The target was an integrating conjugative element protein from Pseudomonadota, or possibly one domain of it.

Target sequence: MLGSRACLALGTDIWIVTDQQHRVHAPSHARVIELDAPTQIETTLSQGLPANPSDAAAEVRDRLGNRAVSQQLTAAYQGVTDAWRIGIAKIPAVVVDQRYVVYGEPDVAHAMARIQAYRETHP

Starting nanobody, numbered sequentially along the chain: QLQLVESGGGLVQAGGSMRLSCAASGFSDLVWMGWHRQAPGKQRELVAKIADGSAYYDDSVKGRFTISRDNTKNTVYLQMNSLKVEDTAVYYCAAMVEDDGINPLYWGQGTQVTVSS

A model of the two together, with the target as the first chain:
Amino acid sequence: MLGSRACLALGTDIWIVTDQQHRVHAPSHARVIELDAPTQIETTLSQGLPANPSDAAAEVRDRLGNRAVSQQLTAAYQGVTDAWRIGIAKIPAVVVDQRYVVYGEPDVAHAMARIQAYRETHP
Amino acid sequence: QLQLVESGGGLVQAGGSMRLSCAASGFSDLVWMGWHRQAPGKQRELVAKIADGSAYYDDSVKGRFTISRDNTKNTVYLQMNSLKVEDTAVYYCAAMVEDDGINPLYWGQGTQVTVSS
């Protein structure tokens, strides 16, 4: 079983594109893109709001003033954009070097091994 | 062995038109083909892509650019009309293929499009 840390020592860039329904165990260096993350964050921001619309809008603005929250939301939307840019069609997806994609393999180490073998026979 | 060969770039006056071509050779299992561009000092961005006759366009080019594909020649075209100075960039052909459960992404060398005012 190959750990992704050995591959990362070679400078490999790994993305894992997923959502809450298709969670996989991600190596610590891999970038995890959760396609439903924008919706999840926005739902959380909408919880427990006052009934008055003006007060609700003010509360949302206050919550978005939290730098960690605003950074999470920005990163989540960037992830969706990046997955779209390289044409991700299914999840889970393991993406190596923004170039090689394996779909439907929840074992990330196995997906990476398949990509490595492919690269060796398709230089 | 897969090659993407681009042609059609050059200098054009604002308001003018230009057609880019990209011929793909060496495989038959294309998932999609498309065009990206990179302006000086900016990141490469998607312009248009086509899969099975369905086309997508970036909002900045919608209505002005048309992507099409000739499946008999494995060639994709980008018709660019009403060109603006902001369209100045290196345009890259891109293709995603299906091969043995792996989906590699390929790029062409790029072709310069310069729009003068």
């Amino acid at each position: 079983m190959l750990g992704s840390r050995a591959c990362l020592a070679l400078g490999t860039d790994i993305w894992i594109v997923t959502d809450q329904q298709h969670r996989v165990h991600a190596p610590s260096h891999a970038r995890v893109i959760e396609l439903d993350a924008p919706t999840q964050i926005e739902t959380t921001l909408s919880q427990g709001l006052p009934a008055n619309p003006s007060d609700a809008a003010a509360e949302v603005r206050d919550r978005l003033g939290n730098r960690a929250v605003s950074q999470q939301l920005t990163a989540a939307y960037q992830g969706v954009t990046d997955a779209w840019r390289i044409g991700i069609a299914k999840i889970p997806a393991v993406v190596v070097d923004q170039r090689y994609v394996v779909y439907g393999e929840p074992d990330v180490a196995h997906a990476m091994a398949r990509i490595q073998a492919y690269r060796e026979t398709h230089p | 062995q897969l090659q993407l060969v681009e042609s059609g770039g050059g200098l054009v006056q604002a308001g003018g038109s230009m057609r880019l071509s990209c011929a793909a050779s060496g495989f038959s299992d294309l998932v999609w083909m498309g065009w990206h561009r990179q302006a000086p000092g900016k990141q490469r961005e998607l312009v248009a892509k086509i899969a099975d006759g369905s086309a997508y366009y970036d909002d900045s080019v919608k209505g002005r650019f048309t992507i099409s594909r000739d499946n008999t020649k494995n060639t994709v075209y980008l018709q660019m009309n009403s060109l603006k100075v902001e369209d100045t960039a290196v345009y890259y052909c891109a293709a995603m293929v299906e091969d043995d459960g792996i989906n590699p992404l390929y790029w062409g060398q790029g072709t310069q499009v310069t729009v003068s005012s």

All structures and binding effects described here were computed, not measured.

The first mutant carried Met96Gln in the binder's CDR3, where methionine had only grazed target residues Ile86, Gly87, Val101 and Tyr103. It came out far ahead in the prediction and became the current lead. Glutamine lay against the target's Tyr103 and hydrogen-bonded to it, so a polar amide probably turned a loose contact into a specific one.

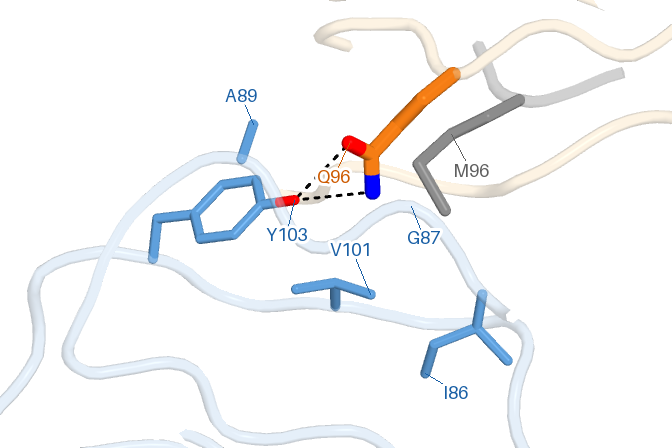
Met96Gln, with the old side chain gray, the new one orange, and target residues Ile86, Gly87, Ala89, Val101 and Tyr103 blue. Throughout, dashed lines are the polar contacts of just the one model drawn; some don't hold up in repeat predictions, and the text doesn't count them.

Asn103His changed a CDR3 residue that paired backbone to backbone with the target's Val101 and rested against its Val101 and Tyr103. The mutant was a poorer predicted binder and was dropped. Histidine kept those contacts, but a backbone hydrogen bond from binder Gly101 to target Arg114 disappeared. The cost may have come from how the surrounding loop adjusted.

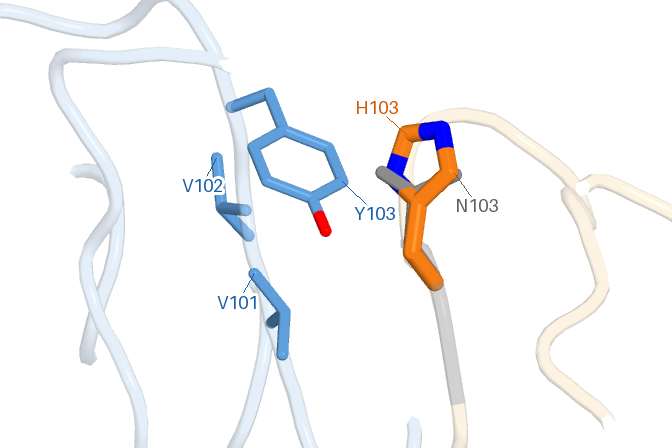
Asn103His beside target Val101, Val102 and Tyr103.

In CDR1, Trp32Leu replaced a tryptophan that covered target Gly87 and hydrogen-bonded to its backbone. A large predicted loss followed. Leucine merely brushed target Ala89, and several contacts elsewhere went, including the bond from binder Lys49 to target Gly87. Glycine leaves the backbone exposed, which probably suited a broad indole ring with an NH donor. Leucine offered neither feature.

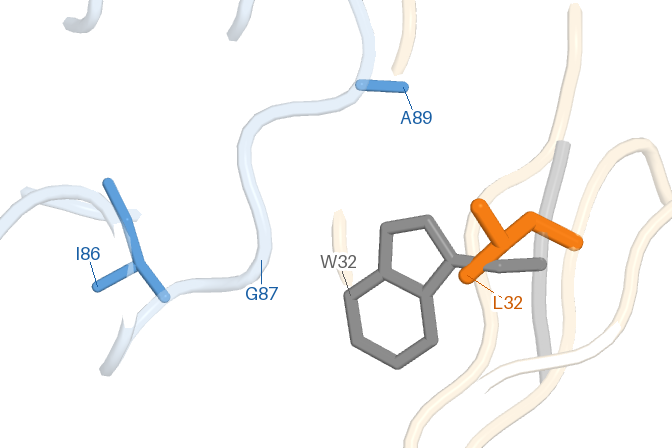
Trp32Leu with target Ile86, Gly87 and Ala89.

Leu30Ile + Ala51Glu + Gln96Met altered two binder residues with no lasting target contact, along with the glutamine bonded to target Tyr103. This combination came out behind in the prediction. Ile30 stayed clear of the target, Glu51 skimmed its Ala89, and Met96 leaned on its Val101 and Tyr103 without the hydrogen bond. Losing that bond was a plausible cause, given the first mutant, although the other edits could have contributed.

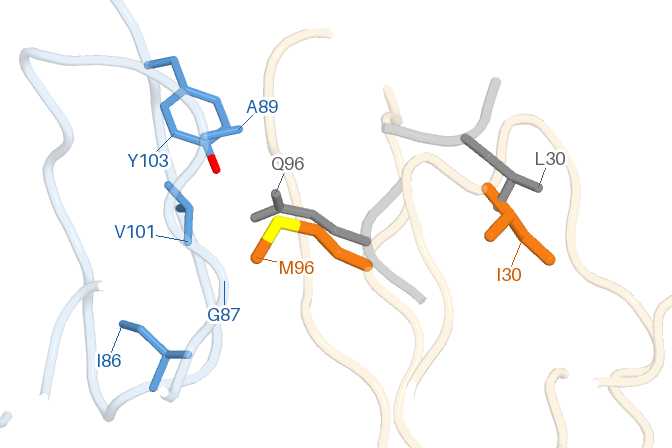
Gln96Met and Leu30Ile, shown with target Ile86, Gly87, Ala89, Val101 and Tyr103.

Next came Asp58Ile + Asp100Phe + Pro104Glu. In the current lead, Asp58 lightly touched target Trp84, Asp100 grazed target Arg114 and His122, and Pro104 sat against target Tyr100 and Tyr118. The edits were predicted to impair binding. Glu104 formed a salt bridge with target Arg99 but left Tyr118, and binder Leu105 lost a backbone hydrogen bond to that arginine. Ile58 made no stable contact, and Phe100 remained peripheral. The new charge pair apparently did not repay the combined losses.

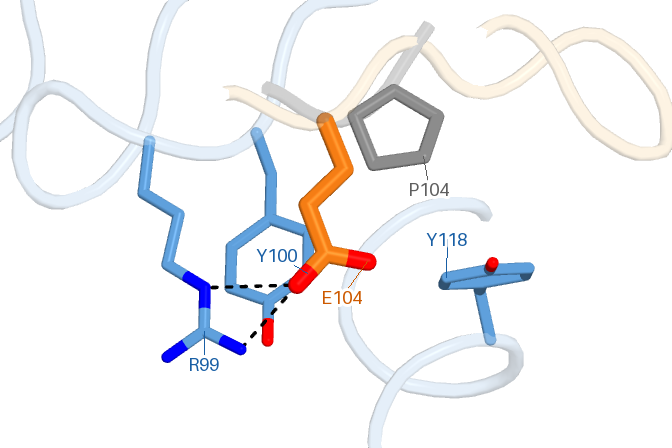
Pro104Glu among target Arg99, Tyr100 and Tyr118.

Trp32His + Gly101Asp + Ile102Phe changed the tryptophan over target Gly87, the glycine whose backbone bonded to target Arg114, and the isoleucine nestled among target Arg114, Ile115 and Tyr118. The result was a much poorer predicted binder. It could not be placed reliably on the target, so its contacts were unknown. Removing the tryptophan had already been costly alone, but a stiffer or more crowded CDR3 might also have mattered.

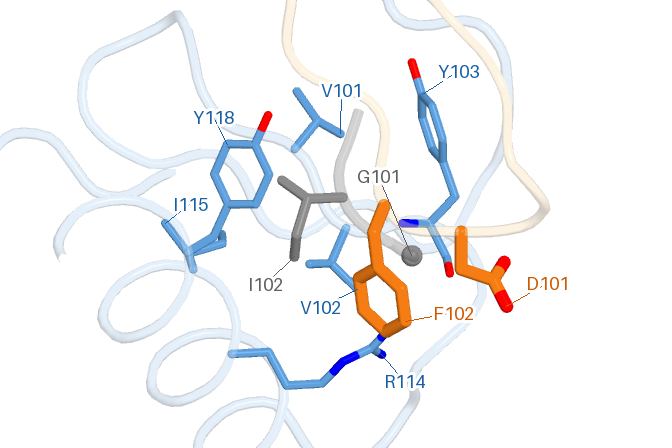
Ile102Phe and Gly101Asp laid onto the earlier design's pose, near target residues including Arg114, Ile115 and Tyr118.

Gln96Tyr + Asn103Trp + Pro104Leu enlarged binder residues that together faced the target's Tyr100, Val101, Tyr103 and Tyr118. In the prediction it fell far behind the current lead. Each new residue kept its predecessor's partners, and Tyr96 even bonded to target Tyr103. However, hydrogen bonds from binder Lys49 to target Gly87 and from binder Leu105 to target Arg99 were lost, suggesting that the added bulk disturbed the wider fit.

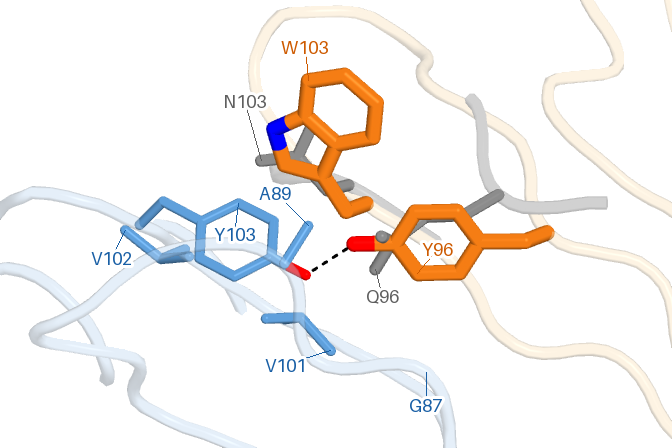
Asn103Trp and Gln96Tyr with target Gly87, Ala89, Val101, Val102 and Tyr103.

Trp32Ile exchanged the ring over target Gly87 for a branched aliphatic side chain. This was predicted to be very harmful, and no dependable binding arrangement emerged. Together with the leucine result, it suggested that hydrophobicity could not substitute for tryptophan's flat surface and hydrogen bond.

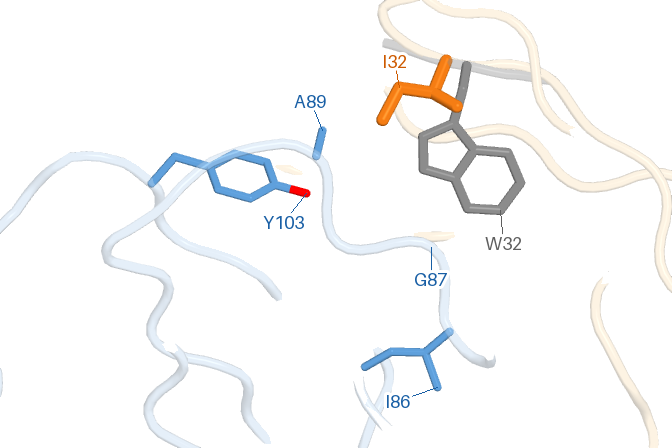
Trp32Ile near target Ile86, Gly87, Ala89 and Tyr103.

Asn103Gln added a methylene to the binder residue lying along target Val101 and Tyr103. The predicted loss was large, and asparagine stayed. Glutamine preserved the existing contacts and added a hydrogen bond to the backbone of target Tyr103, so the contacts did not explain the outcome.

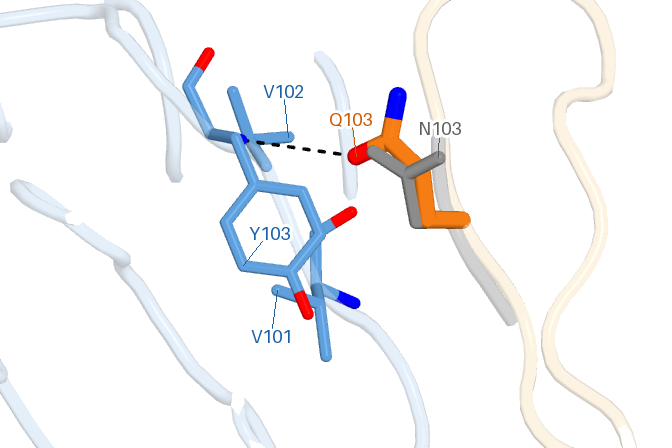
Asn103Gln alongside target Val101, Val102 and Tyr103.

Ser54Ile changed a CDR2 residue that had no persistent contact with the target. The mutant was a better predicted binder and became the current lead, carrying Gln96 and Ile54. Isoleucine did not engage the target either, but binder Gln43 now met target Arg85, and binder Leu105 met target Ile86. The benefit may therefore have been indirect, through a shift in how the nanobody sat.

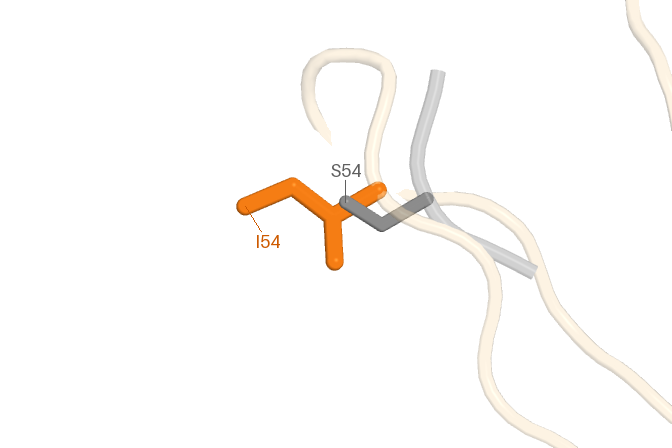
Ser54Ile, with no target residue close enough to be drawn.

Gln96Val put a short, nonpolar side chain in place of the glutamine bonded to target Tyr103. It was predicted to impair binding severely. Valine made no stable contact, and binder Gln43, Leu46 and Lys49 lost interactions with target Arg85, Trp84 and Gly87, respectively. This position seemed to need both reach and a polar tip.

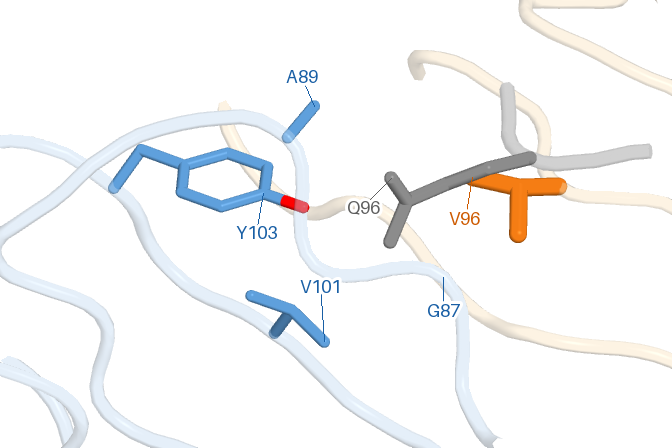
Gln96Val with target Gly87, Ala89, Val101 and Tyr103.

Trp32Asn + Ile102Gly + Pro104Glu replaced the ring over target Gly87 and the CDR3 side chains that between them contacted target Tyr100, Arg114, Ile115 and Tyr118. The mutant came out far behind in the prediction, and its position on the target was uncertain. Stripping nonpolar surface from both patches probably left too little to seat it, though no single edit could be blamed.

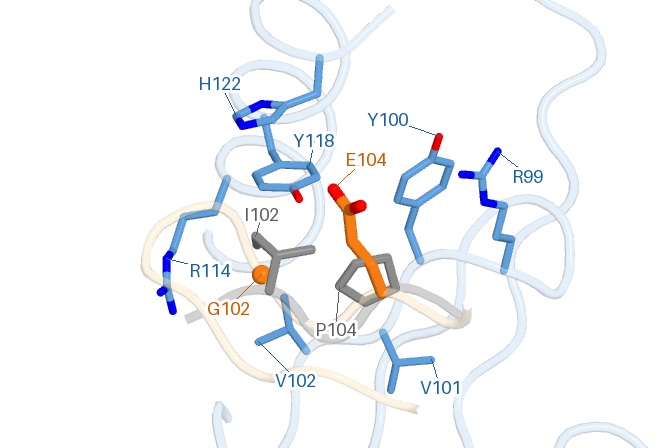
Ile102Gly and Pro104Glu laid onto the earlier design's pose, with target residues including Arg99, Tyr100, Arg114 and Tyr118.

In Val31Gly + Tyr57Val + Asp58Ile, the original valine had brushed target Ala89 and the tyrosine had brushed target Trp84. The aspartate by now lay against Trp84 and hydrogen-bonded to it. Together the edits gave a large predicted loss. None of the replacements held a contact, and binder Leu46 lost interactions with target Trp84 and Arg85, although binder Lys49 settled against Trp84. A weakened hold on this helix was a likely cause.

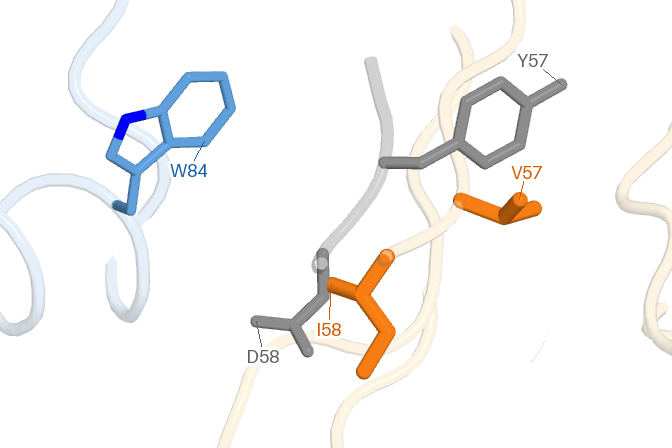
Asp58Ile and Tyr57Val beside target Trp84.

Ala51Leu + Ile102Val + Asn103His involved an alanine with no regular partner, the isoleucine against target Tyr100, Arg114, Ile115 and Tyr118, and the asparagine paired with target Val101. The set was predicted to be helpful, and all three edits entered the current lead. Leu51 reached target Ala89, Val102 retained isoleucine's partners, and His103 added a hydrogen bond to the backbone of target Val101. The new nonpolar contact at Ala89 may have helped, but Ala51Leu was not tested alone.

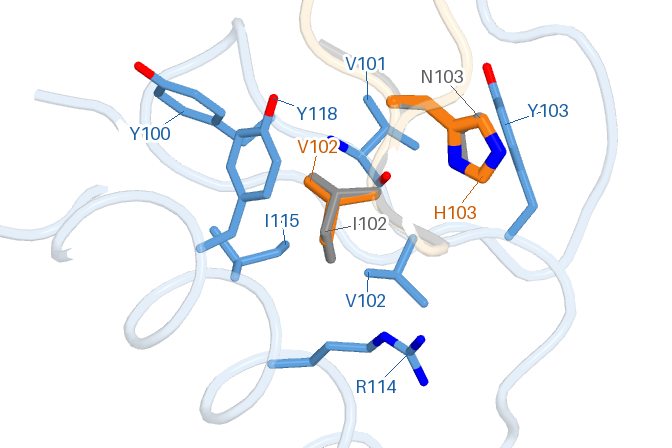
Ile102Val and Asn103His with target residues including Tyr100, Val101, Tyr103, Arg114, Ile115 and Tyr118.

Asp100Arg reversed the charge of a binder residue that now made a salt bridge and a backbone hydrogen bond with target Arg114. Predicted binding was essentially unchanged, and aspartate was kept. Arginine gave up those interactions and lay against target Tyr118 instead. Either the new contact compensated, or the salt bridge had contributed little.

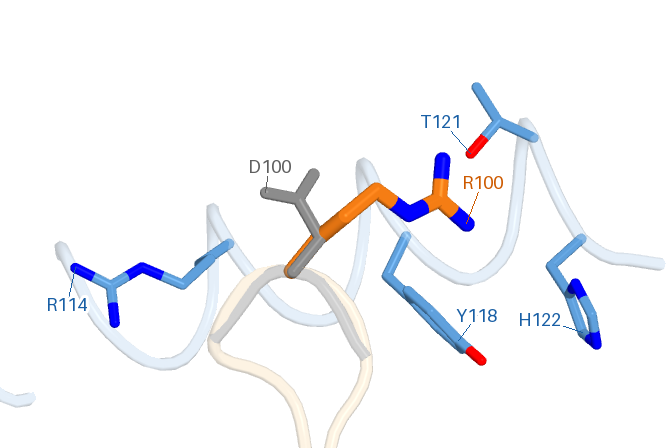
Asp100Arg near target Arg114, Tyr118, Thr121 and His122.

His103Asn restored the original residue where histidine had bonded to target Val101 and touched target Tyr103. The edit was predicted to be harmless but brought no gain, so histidine remained. Asparagine made the same contacts, including the added bond to Val101. Histidine was thus unlikely to have driven the gain it accompanied, and its earlier cost apparently depended on the surrounding sequence.

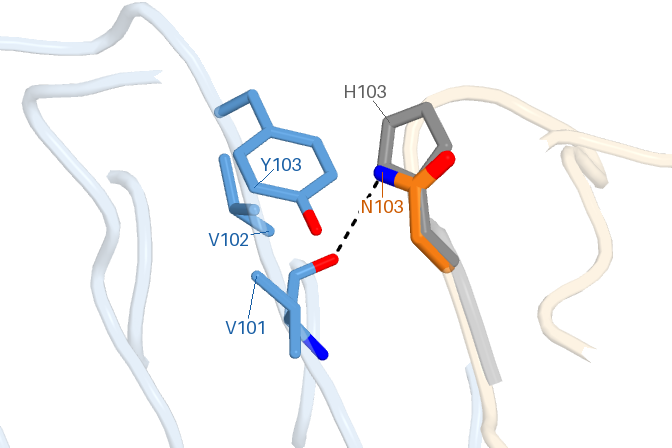
His103Asn beside target Val101, Val102 and Tyr103.

The best design overall carried Ala51Leu + Ser54Ile + Met96Gln + Ile102Val + Asn103His. It was a far better predicted binder than the starting nanobody, with a confidently modelled interface.

Final sequence: QLQLVESGGGLVQAGGSMRLSCAASGFSDLVWMGWHRQAPGKQRELVAKILDGIAYYDDSVKGRFTISRDNTKNTVYLQMNSLKVEDTAVYYCAAQVEDDGVHPLYWGQGTQVTVSS

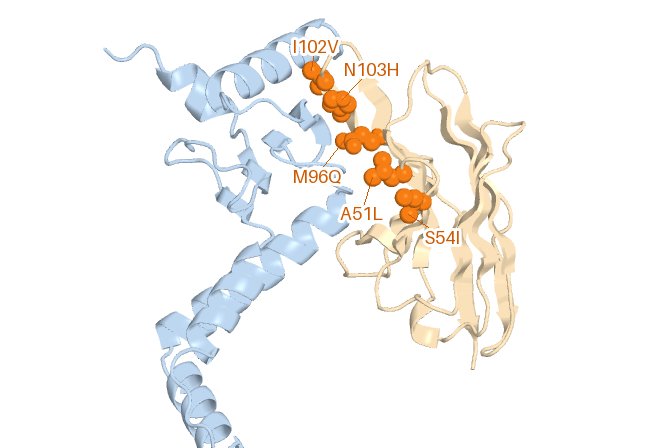
The final complex, with the target pale blue, the binder pale orange, and side chains that differ from the start as orange spheres.

The predictions favored a binder with tryptophan at position 32 to cover and bond to target Gly87, and glutamine at 96 to reach target Tyr103. In CDR3, they favored backbone pairing from positions 103 and 105 to target Val101 and Arg99, with asparagine at 103 or, in the final setting, histidine. Compact nonpolar residues, valine or isoleucine at 102 and proline at 104, suited the surface around target Tyr100 and Tyr118. Binder Gln43, Leu46, Tyr56 and Asp58 held the target's Trp84 and Arg85. Isoleucine at 54 helped without direct contact, leucine at 51 belonged to a favorable combination, and position 100 tolerated either charge.

The predictions disfavored aliphatic replacements for the binder's Trp32, methionine or valine at 96, and glutamine at 103. They also went against combinations that crowded CDR3, stripped its nonpolar side chains, or removed contacts with target Trp84.